# A nanobody against the helices of a histidine kinase

A helical tyrosine, with nonpolar and charged side chains for neighbours, is the landmark of this site on a histidine kinase from Gammaproteobacteria. The binder is a nanobody (VHH).

Target sequence, possibly a single domain of the kinase: MNQPLPQRPENTDGPAVVDSPLTDAECQARKAEFLAMLSHELRTPLSVIKLYVEAIQDGMYDNQDLAFARLDAKFQEFEHLMDELLQRGKE

Starting nanobody: QVQLQESGGGLVQAGGSLRLSCAASGSGISIVTADWDRQAPGKQRELVATIIGDRYIYYADSVKGRFTISRDNAKNTVYLQMNSLKPEDTAVYYCNAEIHDSSGGLDDYWGQGTQVTVSS

Structure prediction before any mutation:
Amino acid sequence: MNQPLPQRPENTDGPAVVDSPLTDAECQARKAEFLAMLSHELRTPLSVIKLYVEAIQDGMYDNQDLAFARLDAKFQEFEHLMDELLQRGKE
Amino acid sequence: QVQLQESGGGLVQAGGSLRLSCAASGSGISIVTADWDRQAPGKQRELVATIIGDRYIYYADSVKGRFTISRDNAKNTVYLQMNSLKPEDTAVYYCNAEIHDSSGGLDDYWGQGTQVTVSS
């Protein structure tokens, strides 16, 4: 038997299929919420990175190799968070 | 060996205040960076405040204007003054710090946490 492809968007069989896909306004609101969340979540680690850079420039660390290792760790945390947030946007 | 010990947690009514302390034990040490994190049950751990040296300070937006981080270098102690507490501030609060030890190394240390409960 040839499997029929639905002529309408796939969802579920029966009357519970989404009868009203998101309007353009609802879609734009969800995108705006995602962008606001992304901006907020990334601002925290960026603020901390800037704080470390300022402290290093002012000589708060006795050993520069240790200071830059700490800064690199903060960048790695930022990169991992960014990857996680971008993965959420694909879902 | 260097250890961090938090104290000052407890039960307080909404609108009240608490001061948390994070004391580093050990001779010949100095705190370079200290953070206060918190974790409510079932939630991810979140950064509350950071101090680097004695003047580079960050606060999470949720606590700005209500919480103050500070330090006393003579006592190797970091403080979190928490004012205008809300039920949403209920969590275990953790101190963690980057500390120069007497051998000249710089390592991370973590406290065990102190419970803060804000009743409505």

Numbering is sequential along each chain and follows no antibody scheme. Every structure and binding outcome here comes from prediction, not experiment. Each step mutates the best design so far, initially the starting nanobody, which has no reliably modelled position on the target.

## The CDR2 and CDR3 loops

Step 1 changes glycine 53 to proline in the binder's CDR2 and aspartate 108 to serine in CDR3. This binder is expected to bind less avidly than the starting design. Neither version docks convincingly, so contacts cannot explain the loss.

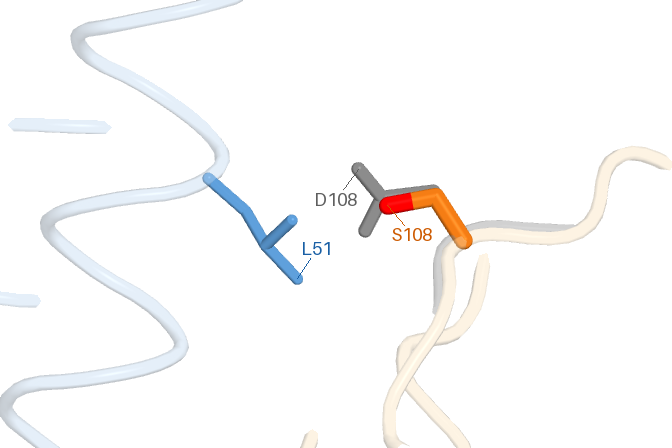
Aspartate 108 to serine near target Leu51, with the old binder laid onto the new pose (old side chain gray, new orange, target residues blue). These views use one predicted model apiece and draw its polar contacts as dashes; only those that persist from model to model count as bonds in the text.

Step 2 changes arginine 55 to valine and tyrosine 56 to leucine in CDR2. What the pair produces, in prediction, is essentially unaltered binding. A charge and an aromatic ring give way to aliphatic groups, and the pose stays unresolved.

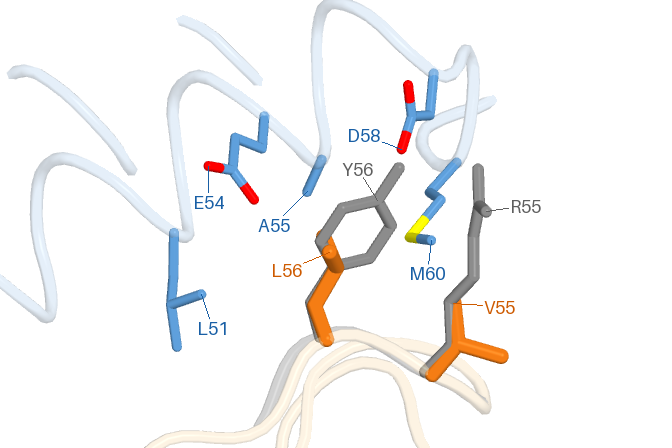
Arginine 55 to valine and tyrosine 56 to leucine, with target Leu51, Glu54, Ala55, Asp58 and Met60.

Step 3 changes the binder's arginine 55 to tyrosine. The variant is predicted to bind on par with the starting design. A ring in place of the positive charge does not settle where the nanobody sits.

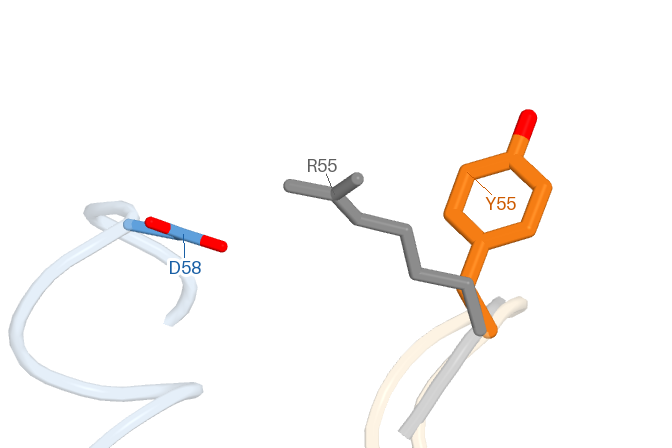
Arginine 55 to tyrosine beside target Asp58.

In step 4, the binder with glycine 104 to histidine in CDR3 is expected to bind about as avidly as the starting design. The loop gains a side chain but no contact that can be trusted.

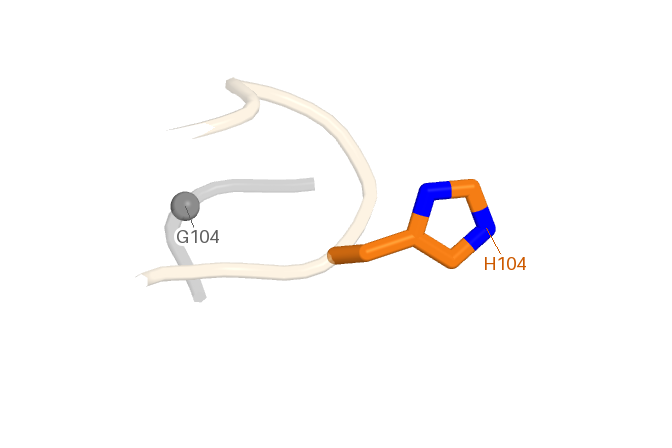
Glycine 104 to histidine, with the old binder laid onto the new pose and no target residue close enough to draw.

Step 5 pairs threonine 50 to valine in CDR2 with aspartate 108 to tyrosine in CDR3. Predicted binding is about the same. Both mutations add nonpolar surface, yet the placement remains uncertain.

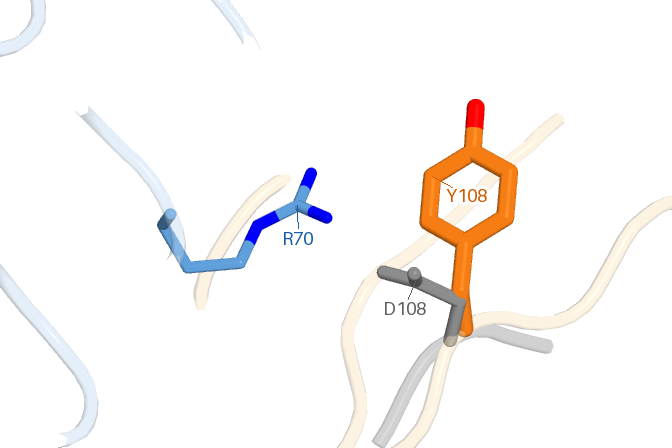
Aspartate 108 to tyrosine beside target Arg70.

Step 6 changes the binder's tyrosine 56 to serine and aspartate 108 to glutamate. The variant is predicted to bind more weakly than the starting design. It loses a ring and lengthens an acid, and neither mutation can be singled out.

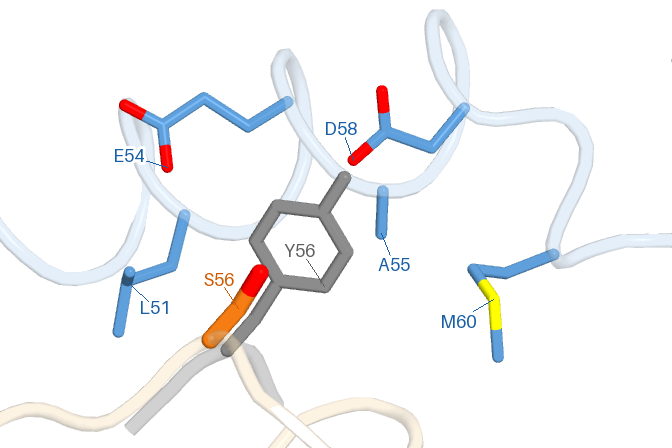
Tyrosine 56 to serine, with target Leu51, Glu54, Ala55, Asp58 and Met60.

In step 7, the binder with aspartate 54 to phenylalanine and tyrosine 58 to aspartate is expected to bind less avidly than the starting design. Acidic and aromatic character trade places within CDR2, with no dependable structure to show why that hurts.

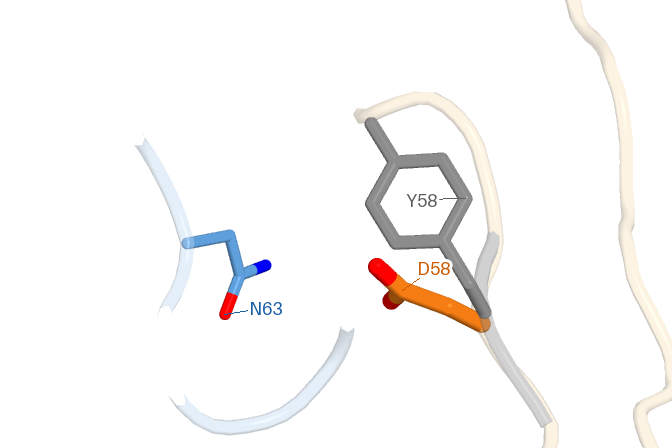
Tyrosine 58 to aspartate near target Asn63, with the old binder laid onto the new pose.

Step 8 combines glycine 53 to proline and tyrosine 58 to aspartate in CDR2. The computed result is weaker binding, again without a settled pose. Each mutation has now appeared in two unfavorable pairs, though never alone. The starting nanobody remains the best design so far.

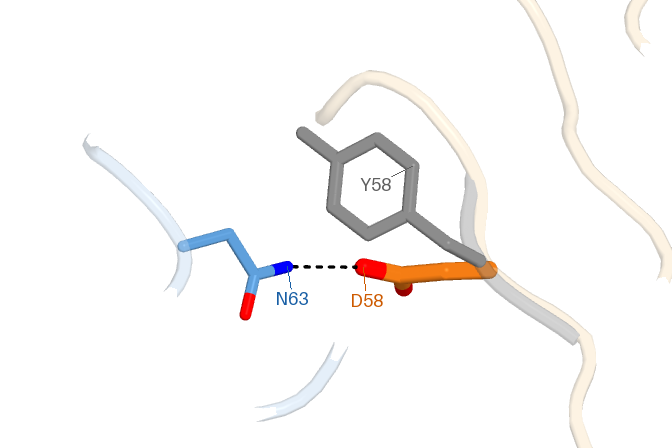
Tyrosine 58 to aspartate and target Asn63, with the old binder superimposed on the new pose.

## Around target Arg70 and Tyr52

Step 9 changes histidine 100 to glutamate and aspartate 108 to proline in CDR3. The variant is predicted to bind far more strongly than the starting design, and both mutations carry forward.

The nanobody now takes a well-defined position, with its Pro108 resting against target Arg70. Its Glu100 lies near the like-charged target Asp62, which is ordinarily unfavorable. Proline restricts the backbone and may hold CDR3 in a suitable shape, but this step cannot divide the credit.

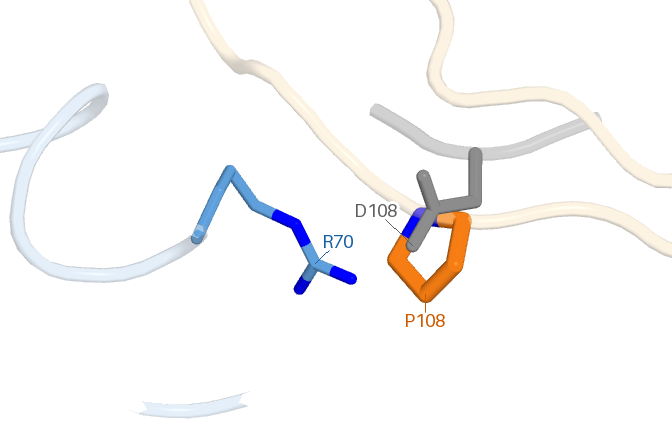
Aspartate 108 to proline beside target Arg70.

Step 10 changes aspartate 35 to glutamine in CDR1 and glutamate 98 to tryptophan in CDR3. This binder is expected to bind far less avidly than the best design so far and is dropped.

Beforehand, binder Asp35 only grazes target Lys74, while binder Glu98 lies against target Tyr52 and Arg70, hydrogen bonding to the first and forming a salt bridge with the second. Afterwards there is no reliable pose. Losing that carboxylate is a plausible cause, though the glutamine may contribute.

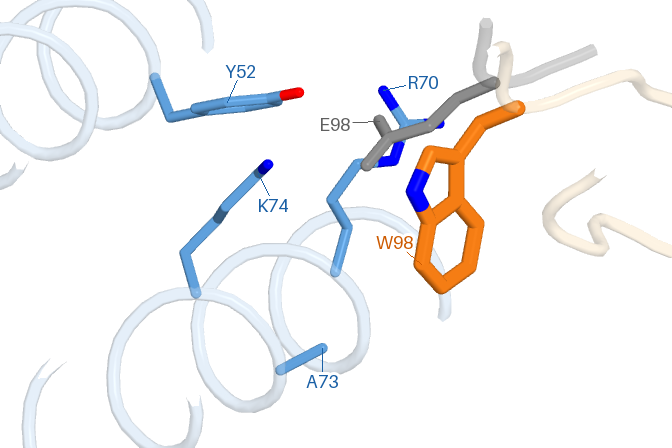
Glutamate 98 to tryptophan, with target Tyr52, Arg70, Ala73 and Lys74.

## The surface between target Val48 and Lys74

Step 11 changes threonine 50 to tryptophan in CDR2. What this produces is weaker predicted binding, so threonine stays.

Threonine just brushes target Val48 and Leu51, whereas tryptophan presses against both and reaches Tyr52 and Lys74. Binder Ile52 also gains contact with target Ala55. However, binder Arg55 loses its salt bridge to target Asp58, and binder Tyr56 comes off target Met60. The bulky indole probably shifts CDR2, a demand that the threonine-sized valine of step 5 would not make.

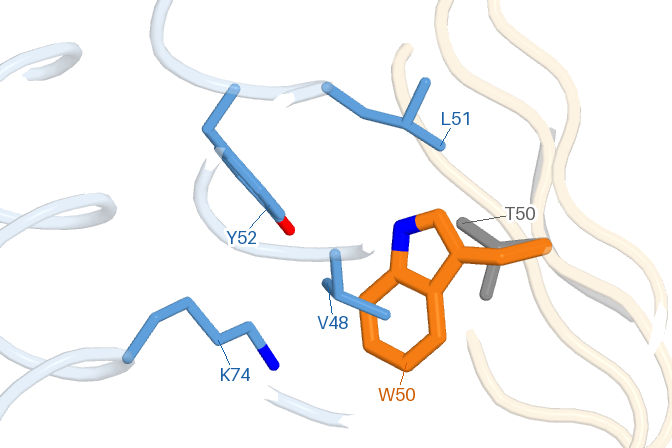
Threonine 50 to tryptophan, with target Val48, Leu51, Tyr52 and Lys74.

Step 12 changes aspartate 35 to phenylalanine in CDR1. The variant is predicted to bind more strongly than the best design so far and replaces it.

Where aspartate hardly reaches target Lys74, phenylalanine lies against both Lys74 and Tyr52. A nearby lysine might seem to call for an acid, but much of its side chain is hydrocarbon. The ring likely benefits from covering that stretch and the tyrosine, while avoiding the cost of burying a poorly paired charge.

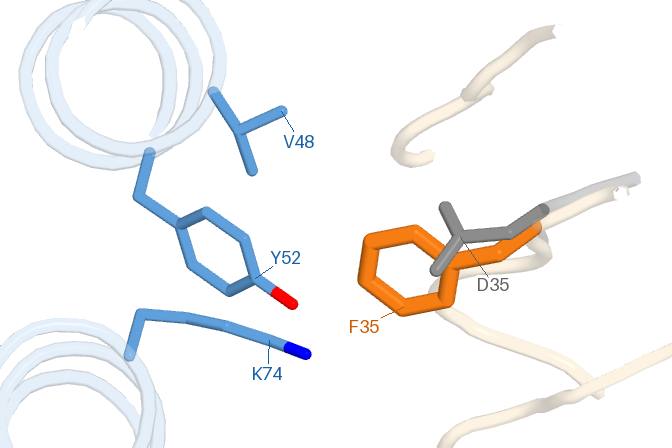
Aspartate 35 to phenylalanine, with target Val48, Tyr52 and Lys74.

## The target's Met60–Tyr61 loop and its flanking helices

In step 13, the binder with tyrosine 56 to isoleucine in CDR2 is expected to bind far less avidly than the best design so far. Tyrosine is retained.

Its ring contacts target Leu51, Glu54, Ala55, Asp58 and Met60, and the residue hydrogen bonds to Asp58. With isoleucine, the pose becomes uncertain. A shorter, branched side chain without a hydroxyl presumably cannot do both jobs. Leucine may appear harmless here in step 2 because that design has no settled interface to lose.

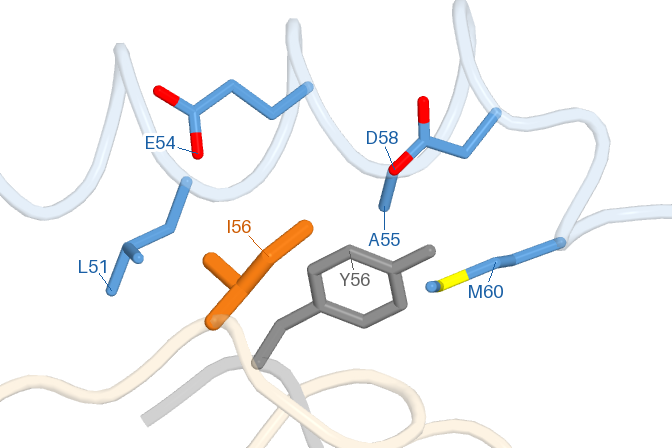
Tyrosine 56 to isoleucine, with target Leu51, Glu54, Ala55, Asp58 and Met60.

Step 14 changes leucine 106 to glycine and proline 108 to alanine in CDR3. The modelled result is weaker binding, and neither is kept.

Binder Leu106 covers target Tyr61, Leu66 and Arg70, while glycine only skims the last two. Alanine lacks proline's steady contact with target Arg70. Elsewhere, binder Glu100 meets target Leu66 and binder Thr50 loses its packing against target Leu51. Less nonpolar surface and a looser backbone could both contribute.

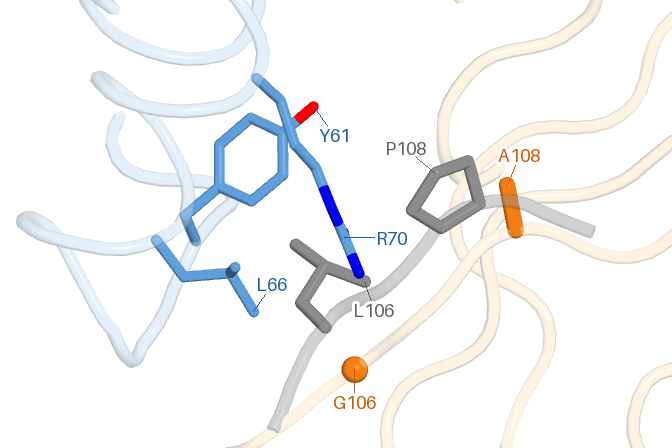
Leucine 106 to glycine and proline 108 to alanine, with target Tyr61, Leu66 and Arg70.

Step 15 changes glycine 53 to phenylalanine in CDR2 and glutamate 100 to histidine in CDR3, restoring the original residue there. The variant is predicted to bind more strongly than the best design so far, and both mutations carry forward.

Glycine scarcely meets target Met60, but phenylalanine nestles against Ala55, Met60 and Tyr61, a largely nonpolar patch suited to a ring. Binder Glu100 has no lasting contact at this stage, and histidine only grazes target Leu66. Binder Thr50 loses its packing against target Leu51. The new ring offers the more visible explanation, although removing a negative charge may also help.

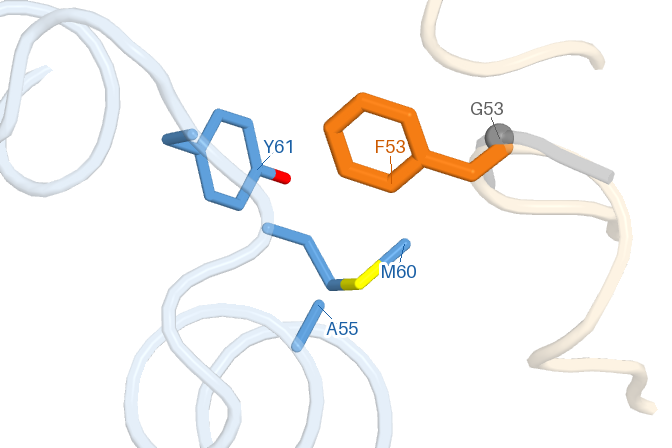
Glycine 53 to phenylalanine, with target Ala55, Met60 and Tyr61.

## CDR3 along target Leu66 and Arg70

In step 16, the binder with glutamate 98 to tyrosine and proline 108 to methionine is expected to bind far less avidly than the best design so far and is set aside.

The pair removes the acid that links target Tyr52 and Arg70, along with the proline resting on Arg70, and no trustworthy pose remains. As in step 10, an aromatic at binder position 98 accompanies a large loss, though neither step isolates it.

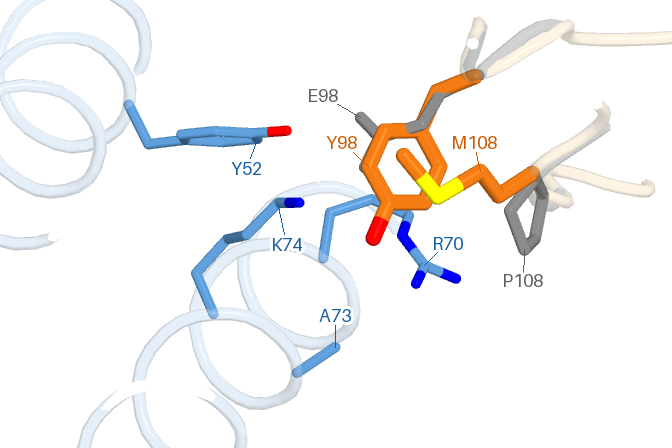
Glutamate 98 to tyrosine and proline 108 to methionine, laid onto the earlier design's pose, with target Tyr52, Arg70, Ala73 and Lys74.

Step 17 changes isoleucine 57 to tyrosine in CDR2 and glycine 105 to tryptophan in CDR3. Together they produce weaker predicted binding and are not kept.

Either residue at binder position 57 only brushes target Leu51. Unlike glycine, which just reaches target Leu66, tryptophan contacts Tyr61, Leu66 and Arg70 and hydrogen bonds to the Leu66 backbone. Binder Arg55 also gains target Met60. Yet binder Val32 and Leu106 lose target Tyr61, and binder Phe35 loses target Tyr52. The new contacts seem to displace more useful ones.

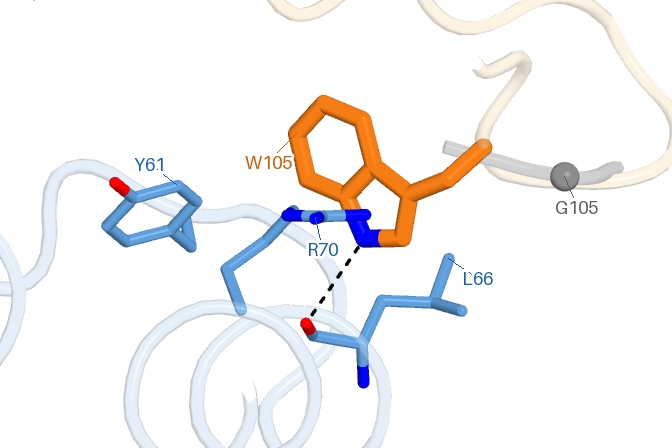
Glycine 105 to tryptophan near target Tyr61, Leu66 and Arg70, with the old binder laid onto the new pose.

## The whole interface

The best design overall comes from step 15. It differs from the start by aspartate 35 to phenylalanine, glycine 53 to phenylalanine and aspartate 108 to proline, with a confidently modelled interface and far stronger predicted binding.

Final nanobody: QVQLQESGGGLVQAGGSLRLSCAASGSGISIVTAFWDRQAPGKQRELVATIIFDRYIYYADSVKGRFTISRDNAKNTVYLQMNSLKPEDTAVYYCNAEIHDSSGGLDPYWGQGTQVTVSS

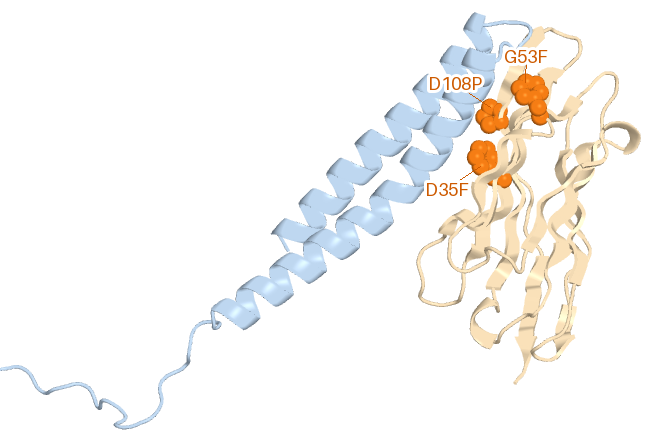
The final complex, with the target pale blue, the binder pale orange and side chains that differ from the start as orange spheres.

The predictions favor aromatic rings at particular binder positions. Single mutations support Tyr56, spanning target Leu51 to Met60, and Phe35, against target Tyr52 and Lys74. Paired mutations suggest a ring at 53 for target Met60 and Tyr61, an acid at 98 for target Tyr52 and Arg70, a nonpolar side chain at 106 for target Tyr61 and Leu66, and proline at 108 beside target Arg70.

Other modelled contacts complete the site: binder Val32 meets target Tyr61, binder Ile52 covers target Leu51 and Tyr52, binder Arg55 pairs with target Asp58, and binder Leu47 and Tyr58 meet target Thr44, the tyrosine through a hydrogen bond.

The predictions disfavor exchanging the binder's Tyr56 for isoleucine, putting an aromatic at 98, or trimming 106 and 108 together. They also argue against bulk that costs existing contacts, as with tryptophan at binder position 50 and possibly at 105.